The target is a CGNR zinc finger domain-containing protein from Actinomycetes.

Target sequence: MMERLLVGETIALDLVNTEWVDHGAKVDFLAADGAPELWFREYGFDPAAEDVDALRTSRAAIRSLLESPGPEADARMNDVLSHGHESTRVTDGRPTTTPTADPGWGAAWRAARAFTELVATHPARIRRCAHPDCVLYFYDTSRNGGRRWHSMETCGARTKSARHYRRHVTNEKPTQPEVL

Starting minibinder: MSPEELFKEIAKKLPPEERKKARKYLSSFPKDSKAVAKEFEIKAGKFIKITVFDSDGGHRIAKYFELN

The two are predicted to dock like this:
Amino acid sequence: MMERLLVGETIALDLVNTEWVDHGAKVDFLAADGAPELWFREYGFDPAAEDVDALRTSRAAIRSLLESPGPEADARMNDVLSHGHESTRVTDGRPTTTPTADPGWGAAWRAARAFTELVATHPARIRRCAHPDCVLYFYDTSRNGGRRWHSMETCGARTKSARHYRRHVTNEKPTQPEVL
Amino acid sequence: MSPEELFKEIAKKLPPEERKKARKYLSSFPKDSKAVAKEFEIKAGKFIKITVFDSDGGHRIAKYFELN
């Protein structure tokens, strides 16, 4: 039986969140039998046309930018991005942008490309869970950019502050615990 | 949909072993939680993804169960 601790994020962050730490051990959802096919299907990709190793490479590149920014992280991301491109056409005065990726790289490239959009628009809204052993990320879509969001049942068991975060998720201060 | 309402809707689709696990999973959440289900077909078979989150969207855990 497969499980995910955090779902429903944008494709880039959902990809990053396919791995986490459980009791000190790294867990990789994509390593479970059938799990890569479920993930590809969720985002509208044909699993037969996709390469899970490309997907893992993209996941690592995104995480490297999040956790160890610098020239090496840039190079890893640019390697993933080199597997695809976008072309824009105009028909009846309306522009459309069509992505194209190397065989096996459709989902991996789309996730990396989507991450560049998050960074280009509102990088401060890319938030990590407050628990030091948690590696889960979310994109804060709240009105004031103050939403901090944790899985209450998973991060709450480790932090004992998940109740404060949950009560603040809609009110712009989800990342600040209440005064005790 | 509440976790209880969702379980009642999907129970017949699950083999007995998976039904027991799904009932335990859904019953572990507060009654005012929201739960949704999405079905997938992959090479290994059919699966249902059950996602549970609270009303303010801060809690979104999912588990996958094999269907009949």
């Amino acid at each position: 039986m497969m499980e995910r601790l955090l779902v429903g994020e944008t494709i880039a962050l959902d990809l990053v969140n396919t791995e986490w730490v459980d009791h000190g051990a790294k867990v990789d959802f994509l390593a479970a039998d059938g799990a890569p096919e479920l993930w590809f299907r969720e985002y509208g990709f044909d699993p037969a046309a996709e390469d899970v190793d490309a997907l893992r490479t993209s996941r690592a590149a995104i995480r490297s930018l999040l956790e160890s920014p610098g020239p090496e992280a840039d190079a890893r991301m640019n390697d993933v991005l080199s597997h695809g491109h976008e072309s824009t056409r105009v028909t009846d005065g309306r522009p459309t942008t069509t992505p194209t990726a190397d065989p096996g790289w459709g989902a991996a490239w789309r996730a990396a490309r989507a991450f560049t959009e998050l960074v280009a628009t509102h990088p401060a809204r890319i938030r990590r869970c407050a628990h030091p052993d948690c590696v889960l990320y979310f994109y804060d879509t709240s009105r004031n950019g103050g939403r901090r969001w944790h899985s209450m049942e998973t991060c709450g068991a480790r932090t004992k502050s998940a109740r404060h975060y949950r009560r603040h998720v809609t009110n712009e201060k989800p990342t600040q615990p209440e005064v005790l | 949909m509440s976790p209880e309402e969702l379980f009642k809707e999907i129970a017949k689709k699950l083999p007995p072993e998976e039904r027991k696990k799904a009932r335990k999973y859904l019953s572990s959440f507060p009654k005012d939680s929201k739960a949704v289900a999405k079905e997938f077909e992959i090479k290994a078979g059919k699966f249902i993804k059950i996602t549970v989150f609270d009303s303010d969207g801060g809690h979104r855990i999912a588990k996958y169960f094999e269907l009949n």

All structures and binding outcomes here are computed predictions, not measurements.

If we make Y25F+K34L+A62G in the binder, do we lose affinity? Yes, predicted affinity falls sharply, so the starting design remains the parent sequence. In the binder's third strand, G62 keeps the backbone hydrogen bond to target R4 but lacks the methyl group that rested on target V7. Binder F47 also loses target M2, while F25 only grazes target E3 and position 34 makes no lasting contact. Glycine's lost packing and greater flexibility are plausible causes, though its effect is not isolated.

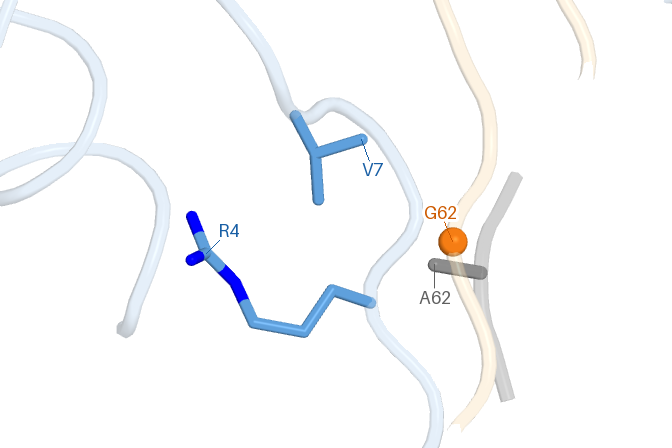
A62G beside target R4 and V7, with the old side chain gray, the new one orange and target residues blue. Dashes in these pictures mark polar contacts in a single prediction; the text goes by what most predictions agree on, which may be fewer bonds.

How does E41F+K43R affect recognition of the target? Predicted recognition looks essentially the same, and the parent sequence stays. In the first strand, binder F41 gains a backbone hydrogen bond to target R41. Loop residue 43 trades its backbone hydrogen bond to target E37 for packing, and binder K38 forms a salt bridge with target E42. These changes may roughly cancel.

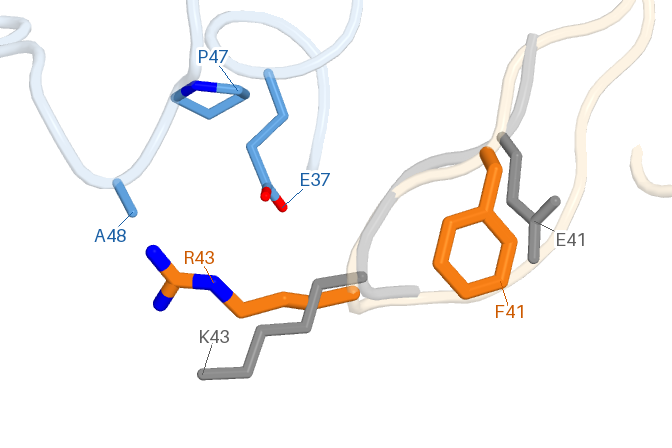
K43R and E41F with target E37, P47 and A48.

Is T51V+D56Q+R60W worth synthesizing for tighter binding? No, it is predicted to bind far worse and cannot be placed reliably on the target. In the parent sequence, third-strand R60 pairs with the backbone of target V7, lies against V7 and G8, and forms a salt bridge with target E9. Binder T51 and D56 make little or no contact, so the bulky, uncharged tryptophan is the likeliest culprit.

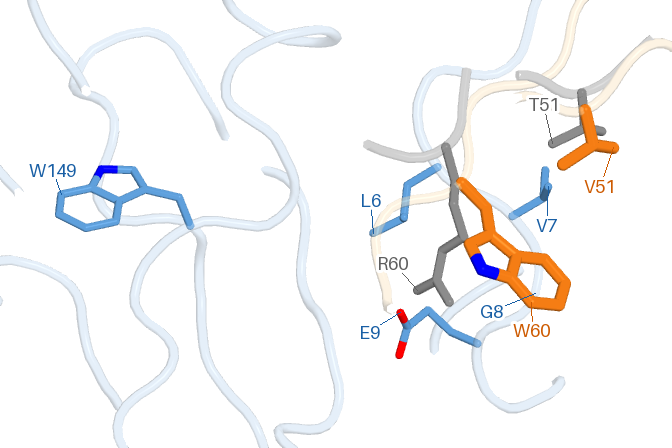
R60W and T51V with target L6, V7, G8, E9 and W149.

Can D56Y+R60K out-bind the parent sequence? No, it falls short in the prediction. Binder K60 retains the backbone pairing and packing at target V7 and G8, but loses the salt bridge to E9 and an additional hydrogen bond to V7. New loop contacts, from binder Y56 to target E153 and binder H59 to target R147, do not rescue it. Positive charge alone may not substitute for arginine's broad, hydrogen-bonding tip.

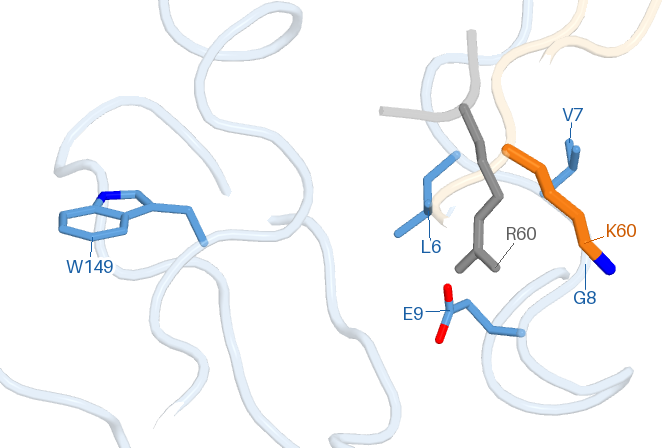
R60K with target L6, V7, G8, E9 and W149.

Does making T51I+D54N+H59R cost affinity? Yes, computed affinity falls. Binder H59 sits against target S151, whereas R59 finds no steady partner, and position 54 has none before or after. The binder shifts, bringing its I51 against target V7 and its I61 against target E3. Losing the histidine's loop contact may outweigh that added packing.

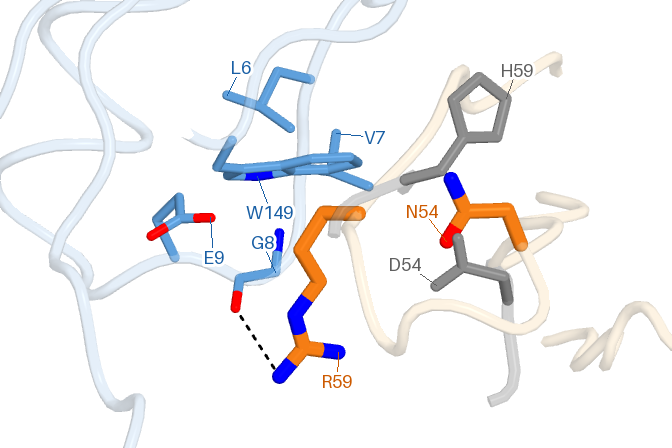
H59R and D54N with target L6, V7, G8, E9 and W149, the old binder overlaid on the new pose.

What does F47Y do to recognition? Predicted recognition improves, and this variant becomes the parent sequence. Both rings reach from the binder's second strand to target M2 and L38. Tyrosine preserves an aromatic face suited to these hydrophobic side chains and adds a polar hydroxyl, but the unchanged contacts do not explain the gain.

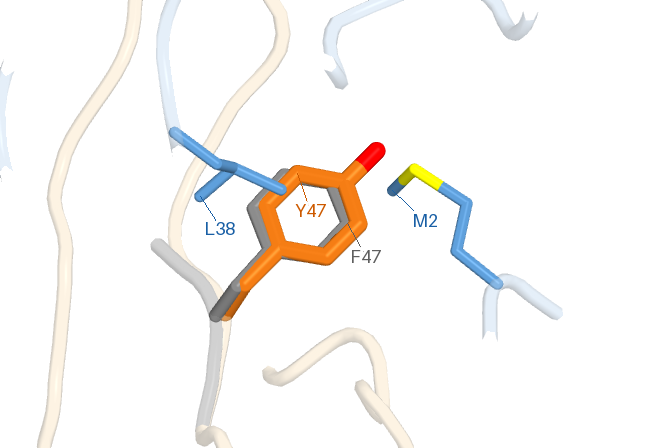
F47Y with target M2 and L38.

Would K49N+K63R+F65Y be worth making for a tighter binder? No, it is expected to bind much worse. In the second strand, N49 offers only a hydrogen bond to target E42, where lysine made a salt bridge and also reached target V7. Binder R63 keeps the salt bridge to target E3 but loses target M1, which Y65 still touches. Binder Y64 gains contacts with target R4 and E42, yet that is not enough. The shorter reach at 49 may contribute to the loss.

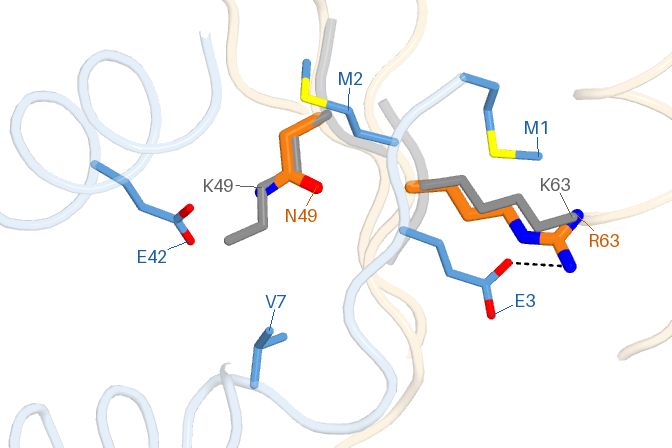
K63R and K49N with target M1, M2, E3, V7 and E42.

Could I42Q bind more tightly than the parent sequence? No, its predicted binding falls far short, with no dependable bound arrangement. First-strand I42 nestles against target G34, E37 and L38, at the edge of a helix. Flexible, polar glutamine is probably a poor substitute for a compact hydrophobic group there.

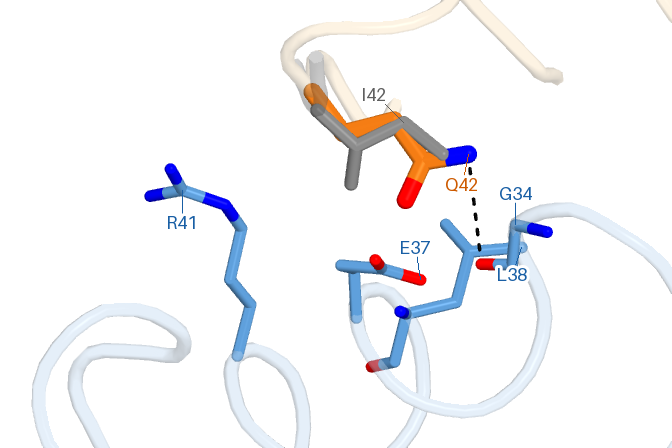
I42Q with target G34, E37, L38 and R41.

If we introduce R60L, do we lose affinity? Yes, modelled affinity drops steeply. Binder L60 merely brushes target L5 and V7, losing arginine's backbone pairing with V7 and its packing along V7 and G8. The current parent sequence shows no salt bridge from this position, so arginine's value may lie partly in a shape that keeps the strand seated.

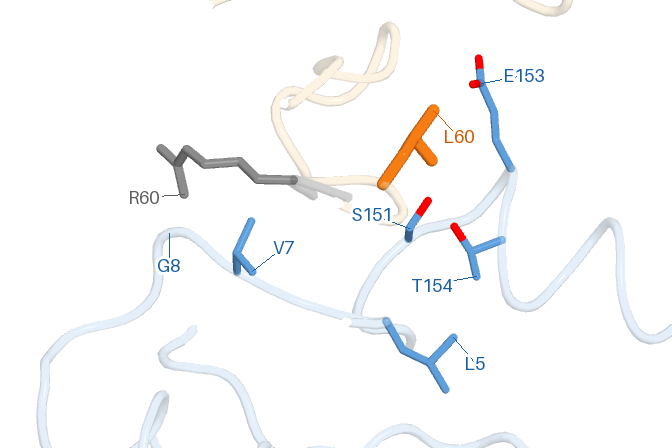
R60L with target L5, V7, G8, S151, E153 and T154.

How well is the target recognised after F40N+H59I? Predicted recognition suffers badly. First-strand F40 spans target L38, R41 and E42, but the smaller N40 reaches only L38. Binder H59 lies against target H150 and S151 and hydrogen bonds to the H150 backbone, whereas I59 makes only glancing contacts. Binder Y47 and K49 also lose their packing against target L38 and V7, respectively. Either replacement could be responsible.

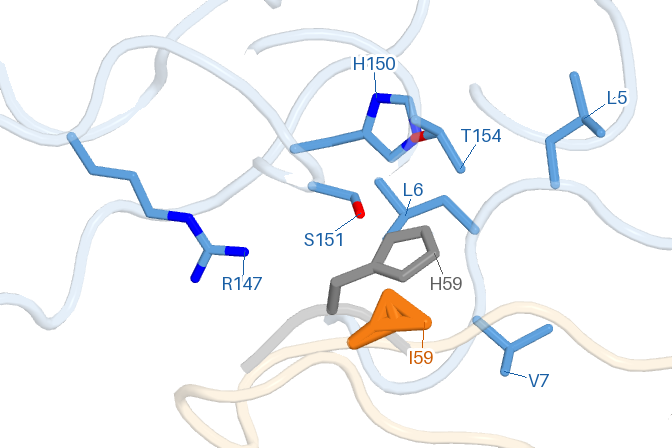
H59I with target L5, L6, V7, R147, H150, S151 and T154.

Is A62Y worth synthesizing to tighten binding? No, it is predicted to bind far worse, and no convincing complex emerges. Binder A62 sits against target V7 while its backbone pairs with target R4, and a large ring probably cannot fit without prying the chains apart. Together with the earlier glycine variant, this suggests a space about the size of a methyl group.

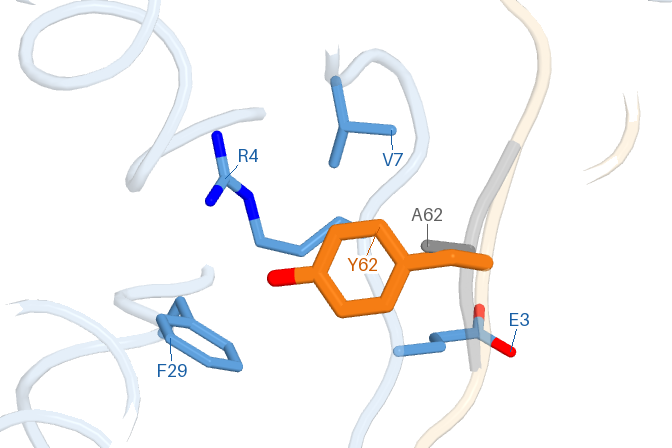
A62Y overlaid on the earlier pose, with target E3, R4, V7 and F29.

Can F40Y+K49M out-bind the parent sequence? Yes, it is predicted to, and both replacements carry forward. Binder Y40 still covers target L38, R41 and E42. Binder M49 gives up the salt bridge but lies against target V7 and E42, suggesting that length matters more than charge here. The binder shifts, and its Y64 gains packing against target R4 and hydrogen bonds to R4 and E42. Neither replacement can be credited alone.

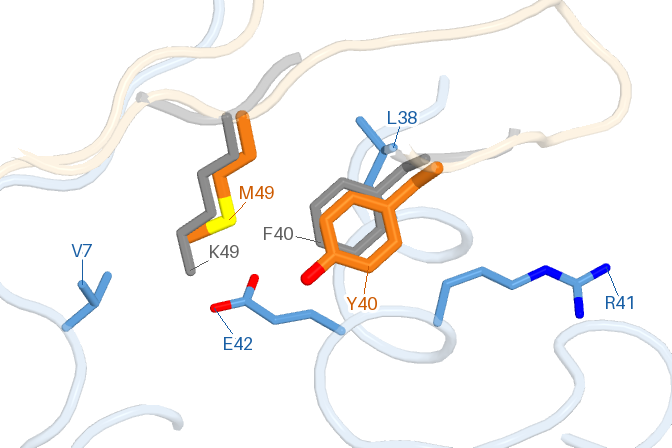
F40Y and K49M with target V7, L38, R41 and E42.

Do we give up affinity with K43F+M49K+D54N? Yes, computed affinity falls a long way. Binder K49 regains its salt bridge to target E42 but does not pack against target V7, and in the shifted complex binder Y64 loses its new contacts with target R4 and E42. In the binder's loops, F43 has no lasting partner and N54 hydrogen bonds to target E153. The result is consistent with methionine helping at 49, although the other replacements may contribute.

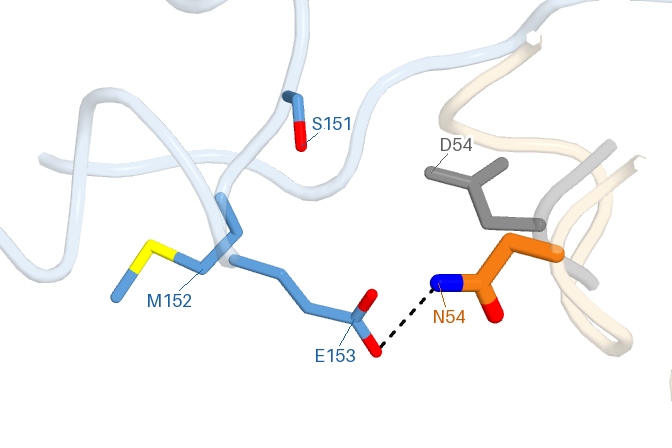
D54N with target S151, M152 and E153.

What is the effect of I42W+Y47I on recognition? Recognition suffers in the prediction. Binder W42 touches target M2, G34 and L38 and hydrogen bonds to the G34 backbone, but leaves E37. Binder I47 keeps target L38 and loses M2. The binder moves, and its K43 forms a salt bridge with target D33. Moving the large ring from 47 to 42 seems to fit this patch less well, despite the new polar contacts.

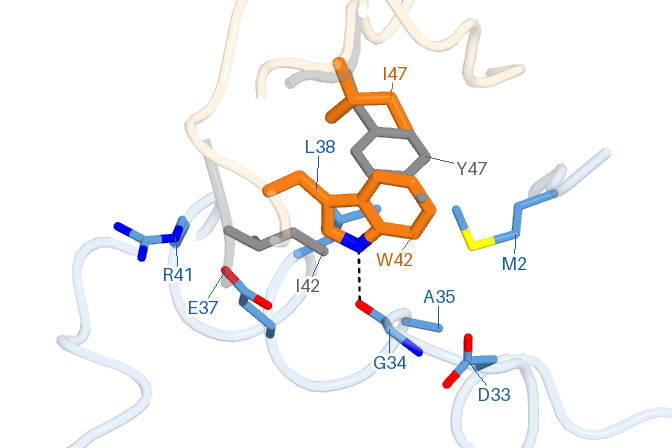
I42W and Y47I with target M2, D33, G34, A35, E37, L38 and R41.

Does S55P merit synthesis if the goal is tighter binding? Probably not; predicted binding looks unchanged, and serine stays. Binder S55 has no steady contact, and proline only skims target E153. The loop appears to tolerate the added rigidity without benefiting.

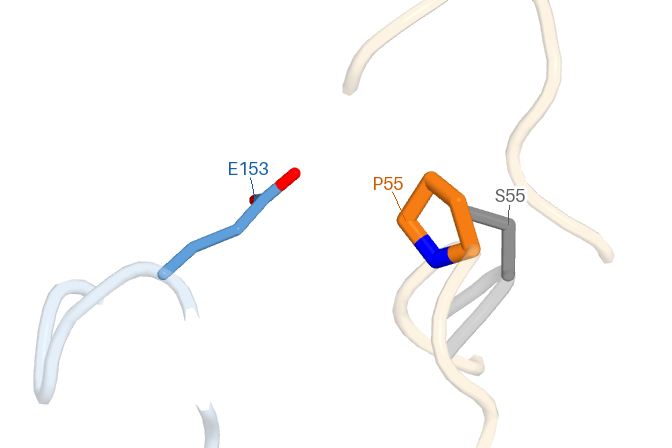
S55P with target E153.

Can T51I+I61T+E66K beat the parent sequence? Yes, predicted binding improves, and all three replacements are kept. Third-strand T61 hydrogen bonds to the backbone of target R4, where isoleucine only brushed R4 and L5. Binder position 51 still just grazes target V7, and 66 has no steady partner. The binder shifts, and its Y40 loses target L38. Threonine, which suits a strand and adds a hydroxyl, offers a plausible explanation, but it is not tested alone.

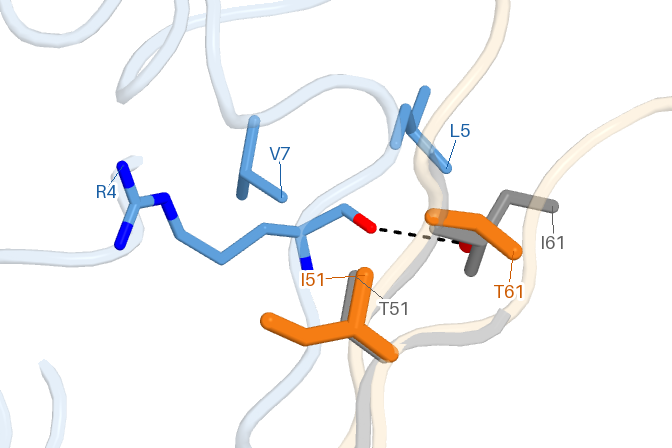
I61T and T51I with target R4, L5 and V7.

The best design carries F40Y+F47Y+K49M+T51I+I61T+E66K. It is predicted to bind far better than the start, with a confidently modelled interface.

Final sequence: MSPEELFKEIAKKLPPEERKKARKYLSSFPKDSKAVAKEYEIKAGKYIMIIVFDSDGGHRTAKYFKLN

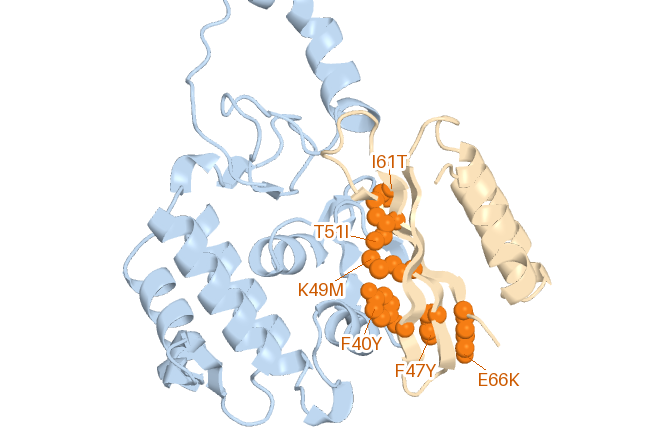
The final complex, with the target pale blue, the binder pale orange and side chains that differ from the start as orange spheres.

The predictions favor a binder strand that pairs with the target's N-terminal backbone: binder R60 with target V7, A62 with R4, and Y64 with M2. Arginine is preferred at 60 and small alanine at 62. In the best design, binder T61 adds a hydrogen bond, K63 forms a salt bridge with target E3, and H59 rests against target H150 and S151.

Beside that strand, the predictions favor covering target M2, V7 and the helix from E37 to E42, using tyrosines at binder positions 40 and 47, compact isoleucine at 42 and long, uncharged methionine at 49. Support for the choices at 40, 49, 59 and 61 comes only from combined replacements. The clearest changes to avoid are glutamine at 42, leucine at 60 and a bulky ring at 62, each of which sharply weakens predicted binding on its own.